Side-chain substitutions in a minibinder against a BLUF domain protein

This site asks a binder to cover hydrophobic side chains spread across helices and strands while also accommodating the charged and polar groups among them. It belongs to a BLUF domain-containing protein from Halochromatium glycolicum, and the starting design was a helical minibinder of 66 residues. Nothing was measured; every structure and outcome here is a computational prediction.

Target sequence: MMIDLIALLYLSSAADSLTEGDLNDILQSSRTNNRQNGITGVLCSGGGHFIQVLEGPQREVLKSYLCILDDRRHKDCQLIGITPLRNRVFKDWAMGHVDVAPERMLERRKSLIDCLYDQHASNGPELIQIMQSLIQGSTR

Starting binder: MKDMSVEEFMEEARRLFRKLKEEDKEAVREAKSMGSLEEIAKAAARLPKEAQKVILYYMYKKFQLQ

Folding the sequences together gives this model.
């Protein structure tokens, strides 16, 4: 049987306590947990908001997200989608990081929320295309 | 983070389900009957967090066999 590889895309916001310089701690914790569980992904940050992708075995990705939903340190988590993958998009990153200008972050978040409620958009290939676009911008 | 067994996950899922408003219970049932991961996830994403969690717990159990 083939291993079920999936991607999960979600949005979140920093709690006030997290904005006190803890982005690096979030990235290190994510990288440690992801390496242990065969998860790769990316975190885009800007203006106190995040866009995150987790890729990996379906069981481990779902478990990780359920833990995130139960964690009070995460604020306003919004699932955007889950899709099967044939190949990882971010295979070399336990958690890559892309810094995004605040106004561009707001545009990306609005576009993702609009796609969630659009009856004509919902397919896995479109989600994968969105994921690939997350790393096309400049890193700071 | 919590390190729960599958049985503990399912007990929590059942507990959350019983507490849902009737309209949310129906949404959970509908989402669980959808044919693809993408459809189930999209339905879950549109629901209140408690209903969403119930769907995600069932998805976790459904794919235990790998």

The first variant carried M1S, in a binder loop where the methionine lay against target C67 and D71. Compared with the starting design, it was expected to bind more tightly, and it became the best design so far. The serine found no lasting partner on the target, so the contacts do not explain the gain.

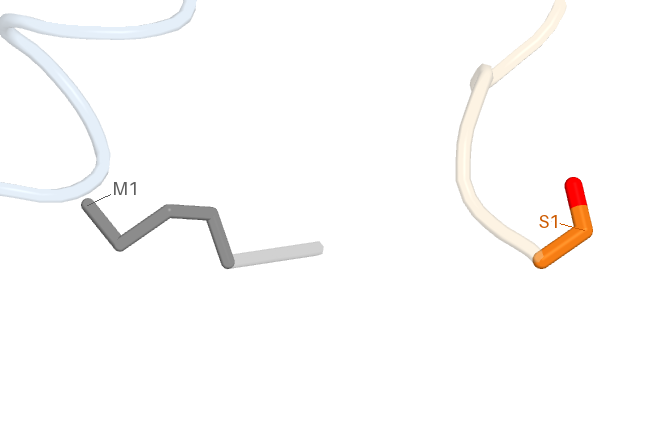
M1S, with the old binder laid onto the new pose, the old side chain gray and the new one orange; target residues, blue in close-ups, are too distant to appear here. Here and below, any dashes link polar atoms that lie close in one sampled model; some don't hold up in repeat predictions, and the text doesn't count them.

Next came K42Y with Y60I. Binder K42 touched target L116 and hydrogen-bonded to the D118 backbone, while binder Y60 hydrogen-bonded to target R59 and leaned on R59 and L62. The predicted effect on binding was about nil, and neither substitution was kept. The new tyrosine met target L116, Q119 and A121, and the isoleucine met L62 and K63. Fresh packing may have offset the lost hydrogen bonds.

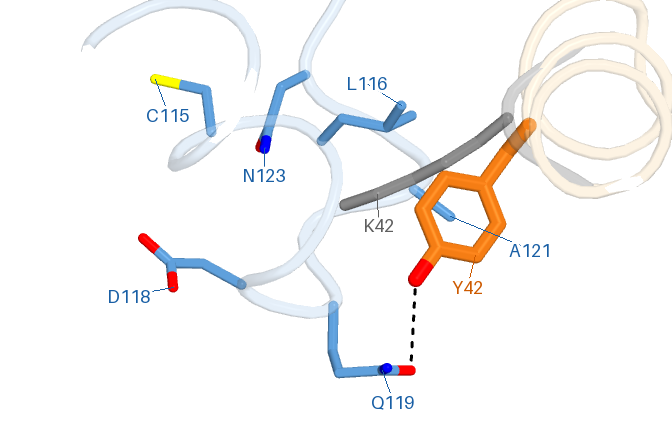
K42Y, with target L116, D118, Q119 and A121.

L56G removed a helix 4 side chain that rested on target Y65 and L66. The modelled hold stayed about the same, and the leucine was retained. Glycine only grazed those residues, but binder L37 shifted from target T83 and P84 toward Q58 and L62, a rearrangement that may have compensated.

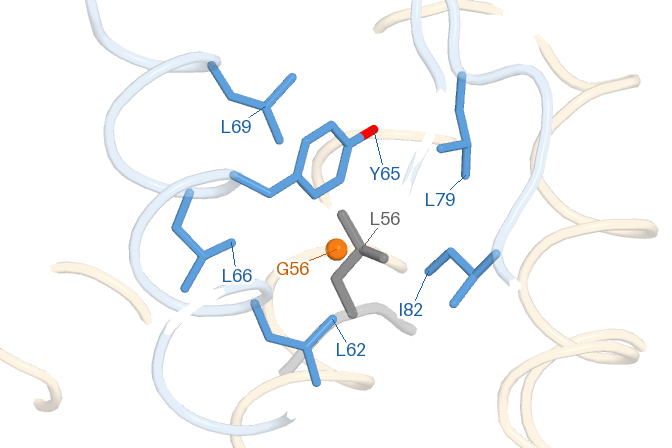
L56G, with target L62, Y65, L66 and L79.

F9Q was paired with E38R. Binder F9, in helix 1, touched target K63; binder E38, in helix 3, lay over target T83 and P84 and hydrogen-bonded to T83. This variant was expected to bind far more weakly than the best design so far and was dropped. The glutamine made no stable contact, while the arginine stayed beside T83 but hydrogen-bonded to target S122. Either lost nonpolar packing or the charge reversal could have been responsible.

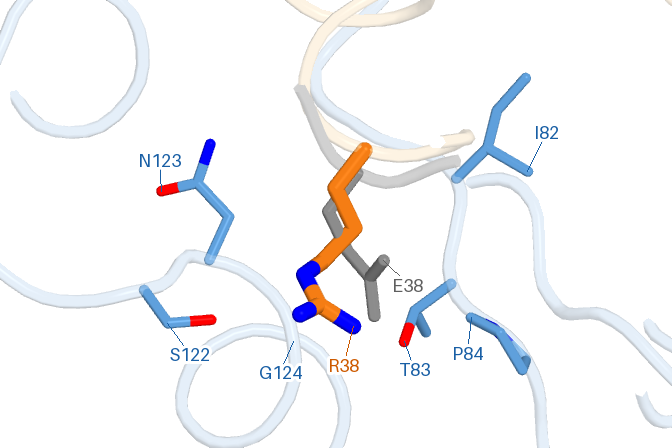
E38R, with target T83, P84 and S122.

E38R was then combined with Y57W, replacing the glutamate at target T83 and P84 and a helix 4 tyrosine against target L66. The computed effect was unfavorable, and the pair was set aside. Both new residues kept their predecessors' partners, although the salt bridge from binder D3 to target K63 disappeared. Suspicion falls on the arginine, shared with the previous variant, but it was never tested alone.

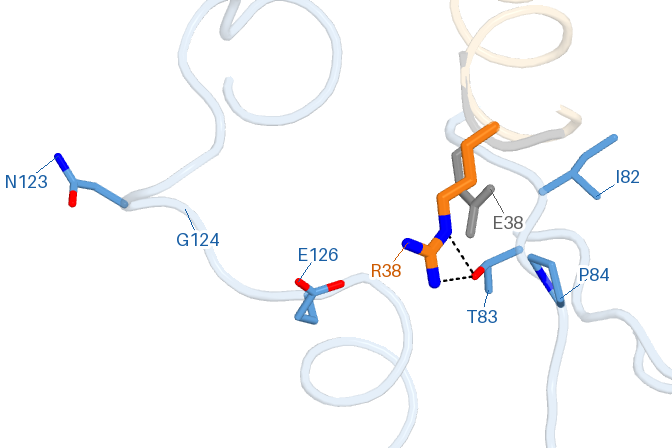
E38R, with target T83, P84, N123 and E126.

A45L enlarged a helix 3 alanine that sat against target L79 and L116 and hydrogen-bonded through its backbone to Q78. With leucine present, the predicted hold loosened, so alanine stayed. The leucine additionally reached target I80 and G81, but the Q78 bond was gone, and binder L37 and E38 both let go of target T83. The extra bulk probably wedged the helix away from the strand.

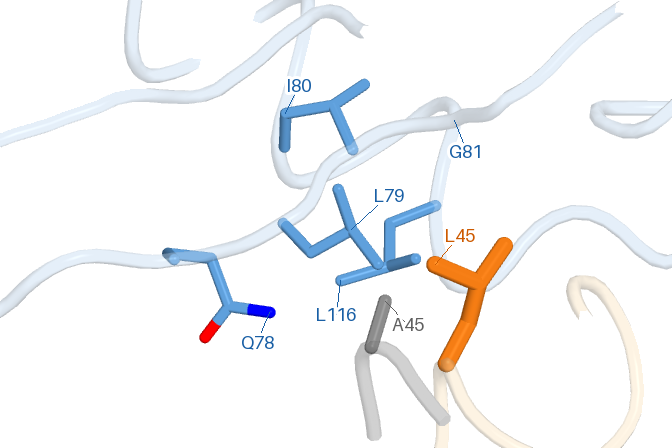
A45L, with target Q78, L79, I80, G81 and L116.

L37Y and K62G changed a helix 3 leucine lying along target I82, T83 and P84, and a loop lysine with no regular partner. The variant was expected to bind about as tightly as the best design so far and was not adopted. The tyrosine gave up T83 but reached target I6 and hydrogen-bonded to Q58, which the glycine just brushed. It looks like an even trade.

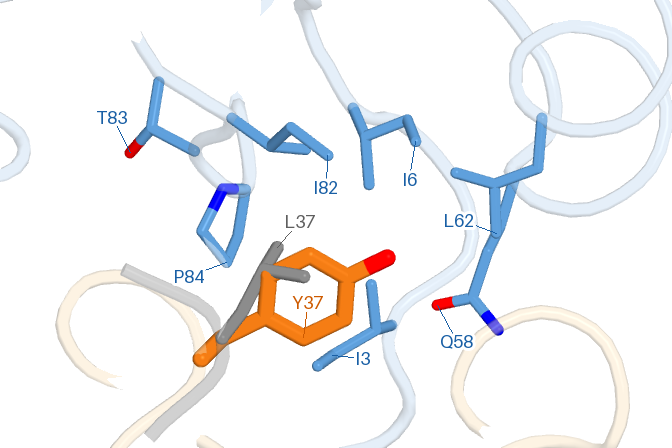
L37Y, with target I6, Q58, I82 and P84.

K2A, Y60T and L65I were made together. Of the old residues, only Y60 in helix 4 consistently engaged the target, at R59 and L62. The predicted effect was favorable, and all three were carried forward. The threonine kept only L62, the two loop positions still had no steady partners, and binder F63 eased off target Q58. These losses offer no explanation for the gain, and no single substitution can be credited.

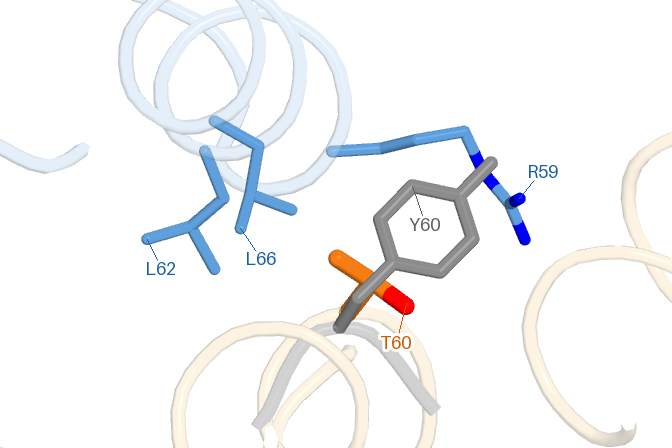
Y60T, with target R59, L62 and L66.

L37W again replaced the leucine beside target I82, T83 and P84. The modelled grip weakened, and leucine was kept. Like tyrosine, tryptophan exchanged T83 for target I6 and Q58, but it formed no hydrogen bond to Q58. A large ring here may need such a bond to pay its way.

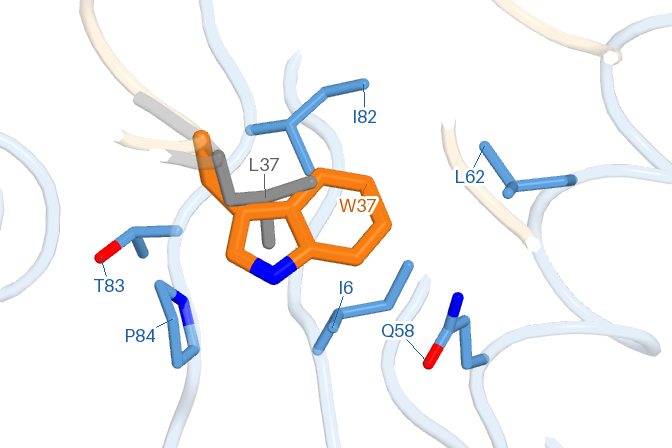
L37W, with target I6, Q58, I82 and P84.

M59H altered a helix 4 residue whose backbone hydrogen-bonded to target Q58. Weaker binding was predicted, and the variant was discarded. Histidine lost that bond and made only glancing contact with target Q58 and L62. A rigid polar ring may settle here less readily than flexible methionine.

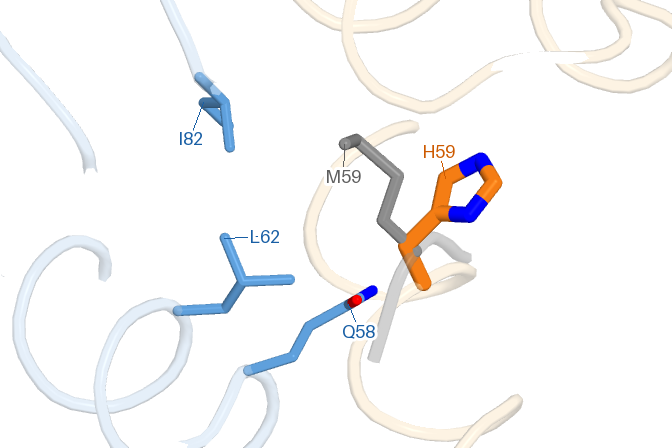
M59H, with target Q58, L62 and I82.

Another variant combined A41Y, R46N and Q66M. In helix 3, binder A41 faced target I82, and binder R46 lay along target L116 and Y117, hydrogen-bonding to the L116 backbone; the binder's terminal Q66 had no fixed contact. The computed effect was strongly unfavorable, and none was kept. The tyrosine touched I82 and hydrogen-bonded to target Q58, the asparagine scarcely reached the arginine's partners, and the methionine remained free. Binder L37 lost target I82, T83 and P84, suggesting crowding by the nearby tyrosine, though losing the arginine may also have mattered.

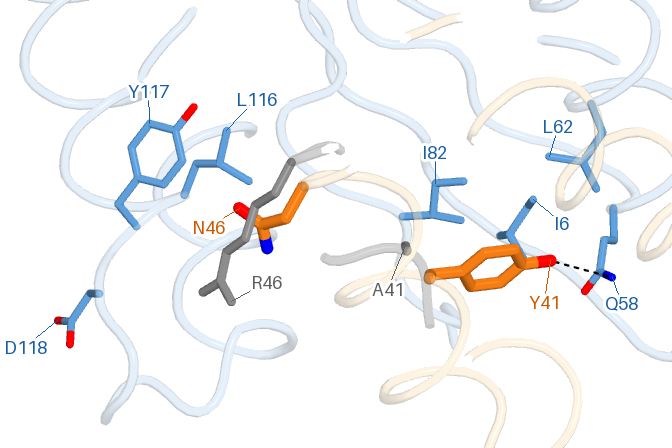
A41Y and R46N, with target Q58, I82, L116 and Y117.

A41L, Q52L and F63M replaced residues that respectively touched target I82, touched L79 and skimmed Q58. With these present, the predicted hold loosened greatly, and the variant was dropped. Both leucines kept the old partners and methionine settled against Q58, yet binder L37 came away from target I82 and T83. A larger residue at position 41 had again accompanied displacement of L37, which suggests, without proving, that space there is tight.

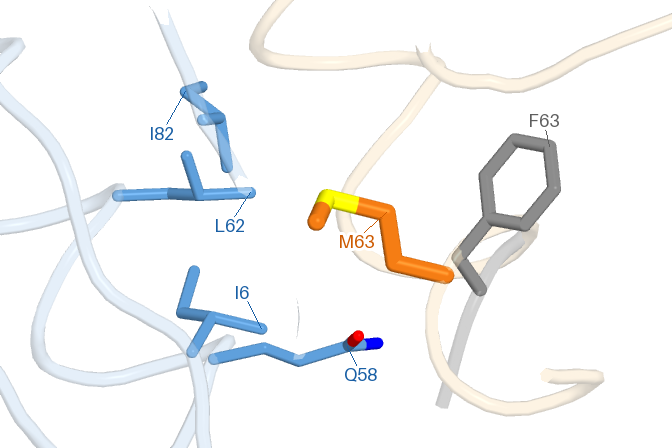
F63M, with target I6, Q58, L62 and I82.

L56V and Q64F changed the leucine against target Y65 and L66 and a loop glutamine that by then had no steady contact. This variant was expected to bind more weakly than the best design so far and was not retained. Valine added target L62 and phenylalanine met R59, but binder M59 lost its bond to target Q58 and binder T60 left L62. A branch at the beta carbon may have disturbed how this part of helix 4 sat, a problem glycine would not pose.

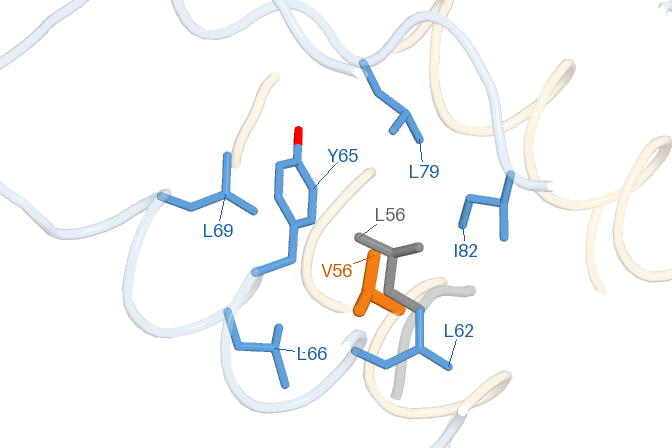
L56V, with target L62, Y65 and L66.

Q64F was then made alone, at the same unengaged glutamine. Its predicted effect was essentially neutral, so the design stayed as it was. The ring rested on target Q58, while binder K42 lost a hydrogen bond to the target A121 backbone. This points to L56V, alone or in combination, as the liability in the previous variant.

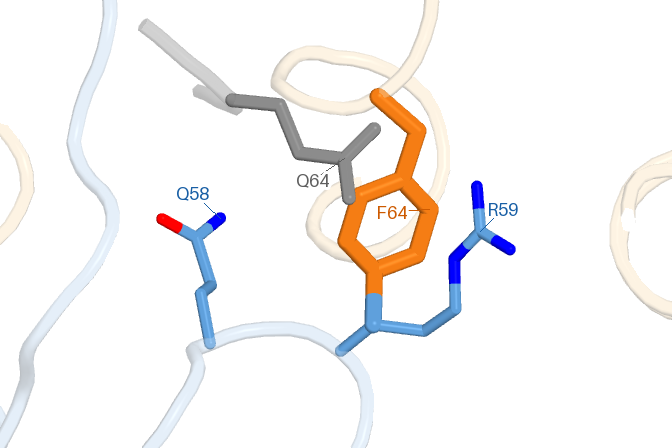
Q64F, with the old binder laid onto the new pose, beside target Q58 and R59.

F9M replaced the helix 1 phenylalanine that touched target K63. The modelled hold tightened, making this the best design so far. Methionine kept K63 and also reached target R59. Its flexible, nonpolar chain probably suits the aliphatic stems of these basic residues better than a rigid ring or the polar glutamine tried earlier.

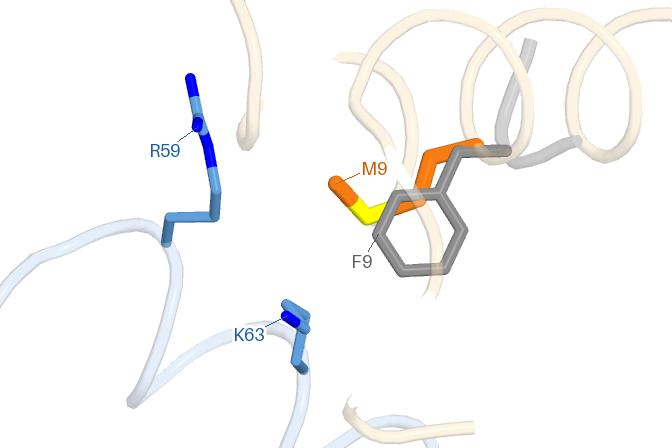
F9M, with target R59 and K63.

E38V was paired with Q64F. Binder E38 hydrogen-bonded to target T83 and touched T83, P84 and G124, while binder Q64 now hydrogen-bonded to target R59. Tighter binding was predicted, and both were carried forward. Valine touched only T83; phenylalanine lay against target I3 and Q58 and made a main-chain hydrogen bond with the I3 backbone. Since Q64F alone had been neutral before F9M, the gain may reflect the valine, the loop's new seating, or both.

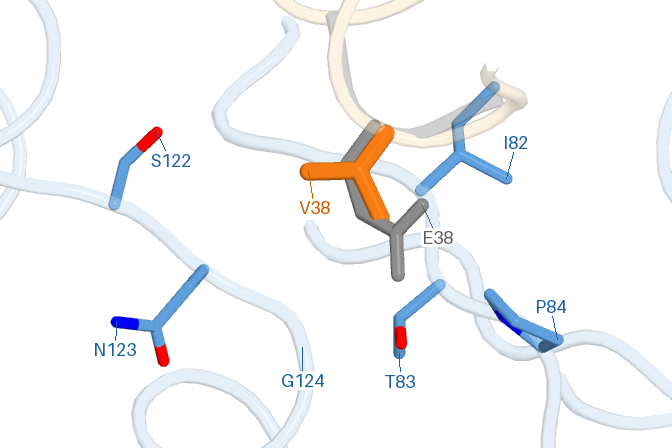
E38V, with target I82, T83, P84 and G124.

R46M and L56V replaced the arginine along target L116 and Y117 and the leucine on target Y65 and L66. The computed effect was strongly unfavorable, and the pair was rejected. Methionine preserved the arginine's packing but not its hydrogen bond to the L116 backbone. Valine again added target L62, while binder V6 lost target R59 and binder M9 lost target K63. The missing bond and the valine may both have contributed.

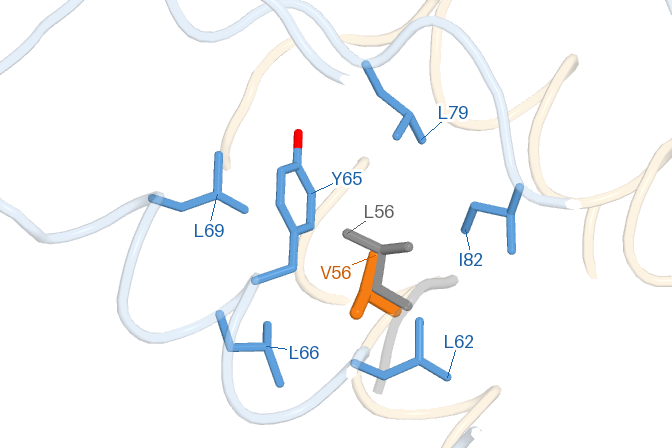
L56V, with target L62, Y65, L66 and L69.

The best design overall carried M1S, K2A, F9M, E38V, Y60T, Q64F and L65I. It was predicted to bind far better than the starting design, with a confidently modelled interface.

Final binder: SADMSVEEMMEEARRLFRKLKEEDKEAVREAKSMGSLVEIAKAAARLPKEAQKVILYYMTKKFFIQ

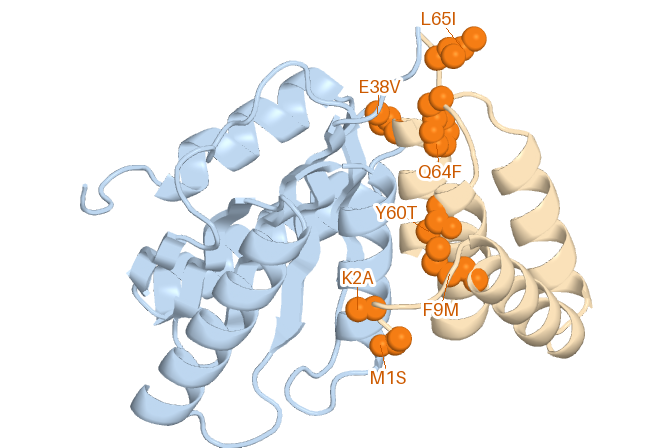
The whole final complex, with the target pale blue, the binder pale orange and the side chains that differ from the start as orange spheres.

The predictions favor a binder whose helix 3 lies close against the target surface running from Q78 to P84. That means leucine at binder position 37 and small alanines at 41 and 45, with K42 and R46 reaching across to hydrogen-bond to the target backbone at D118 and L116. Helix 4 covers target L62, Y65 and L66 using T60, L56 and Y57, while binder K53 pairs with target D70 and the backbone of binder M59 meets target Q58. Around this core, the predictions favor a flexible nonpolar methionine at binder position 9, and valine at 38 together with phenylalanine at 64.

They disfavor binder substitutions to tryptophan at 37, leucine at 45 and histidine at 59. On the less certain evidence of combined substitutions, they also argue against bulk at 41, glutamine at 9, arginine at 38, valine at 56 and giving up the arginine at 46. Larger side chains often reached more of the target, but tended to lower predicted binding when helix 3 lost its seat on the strand.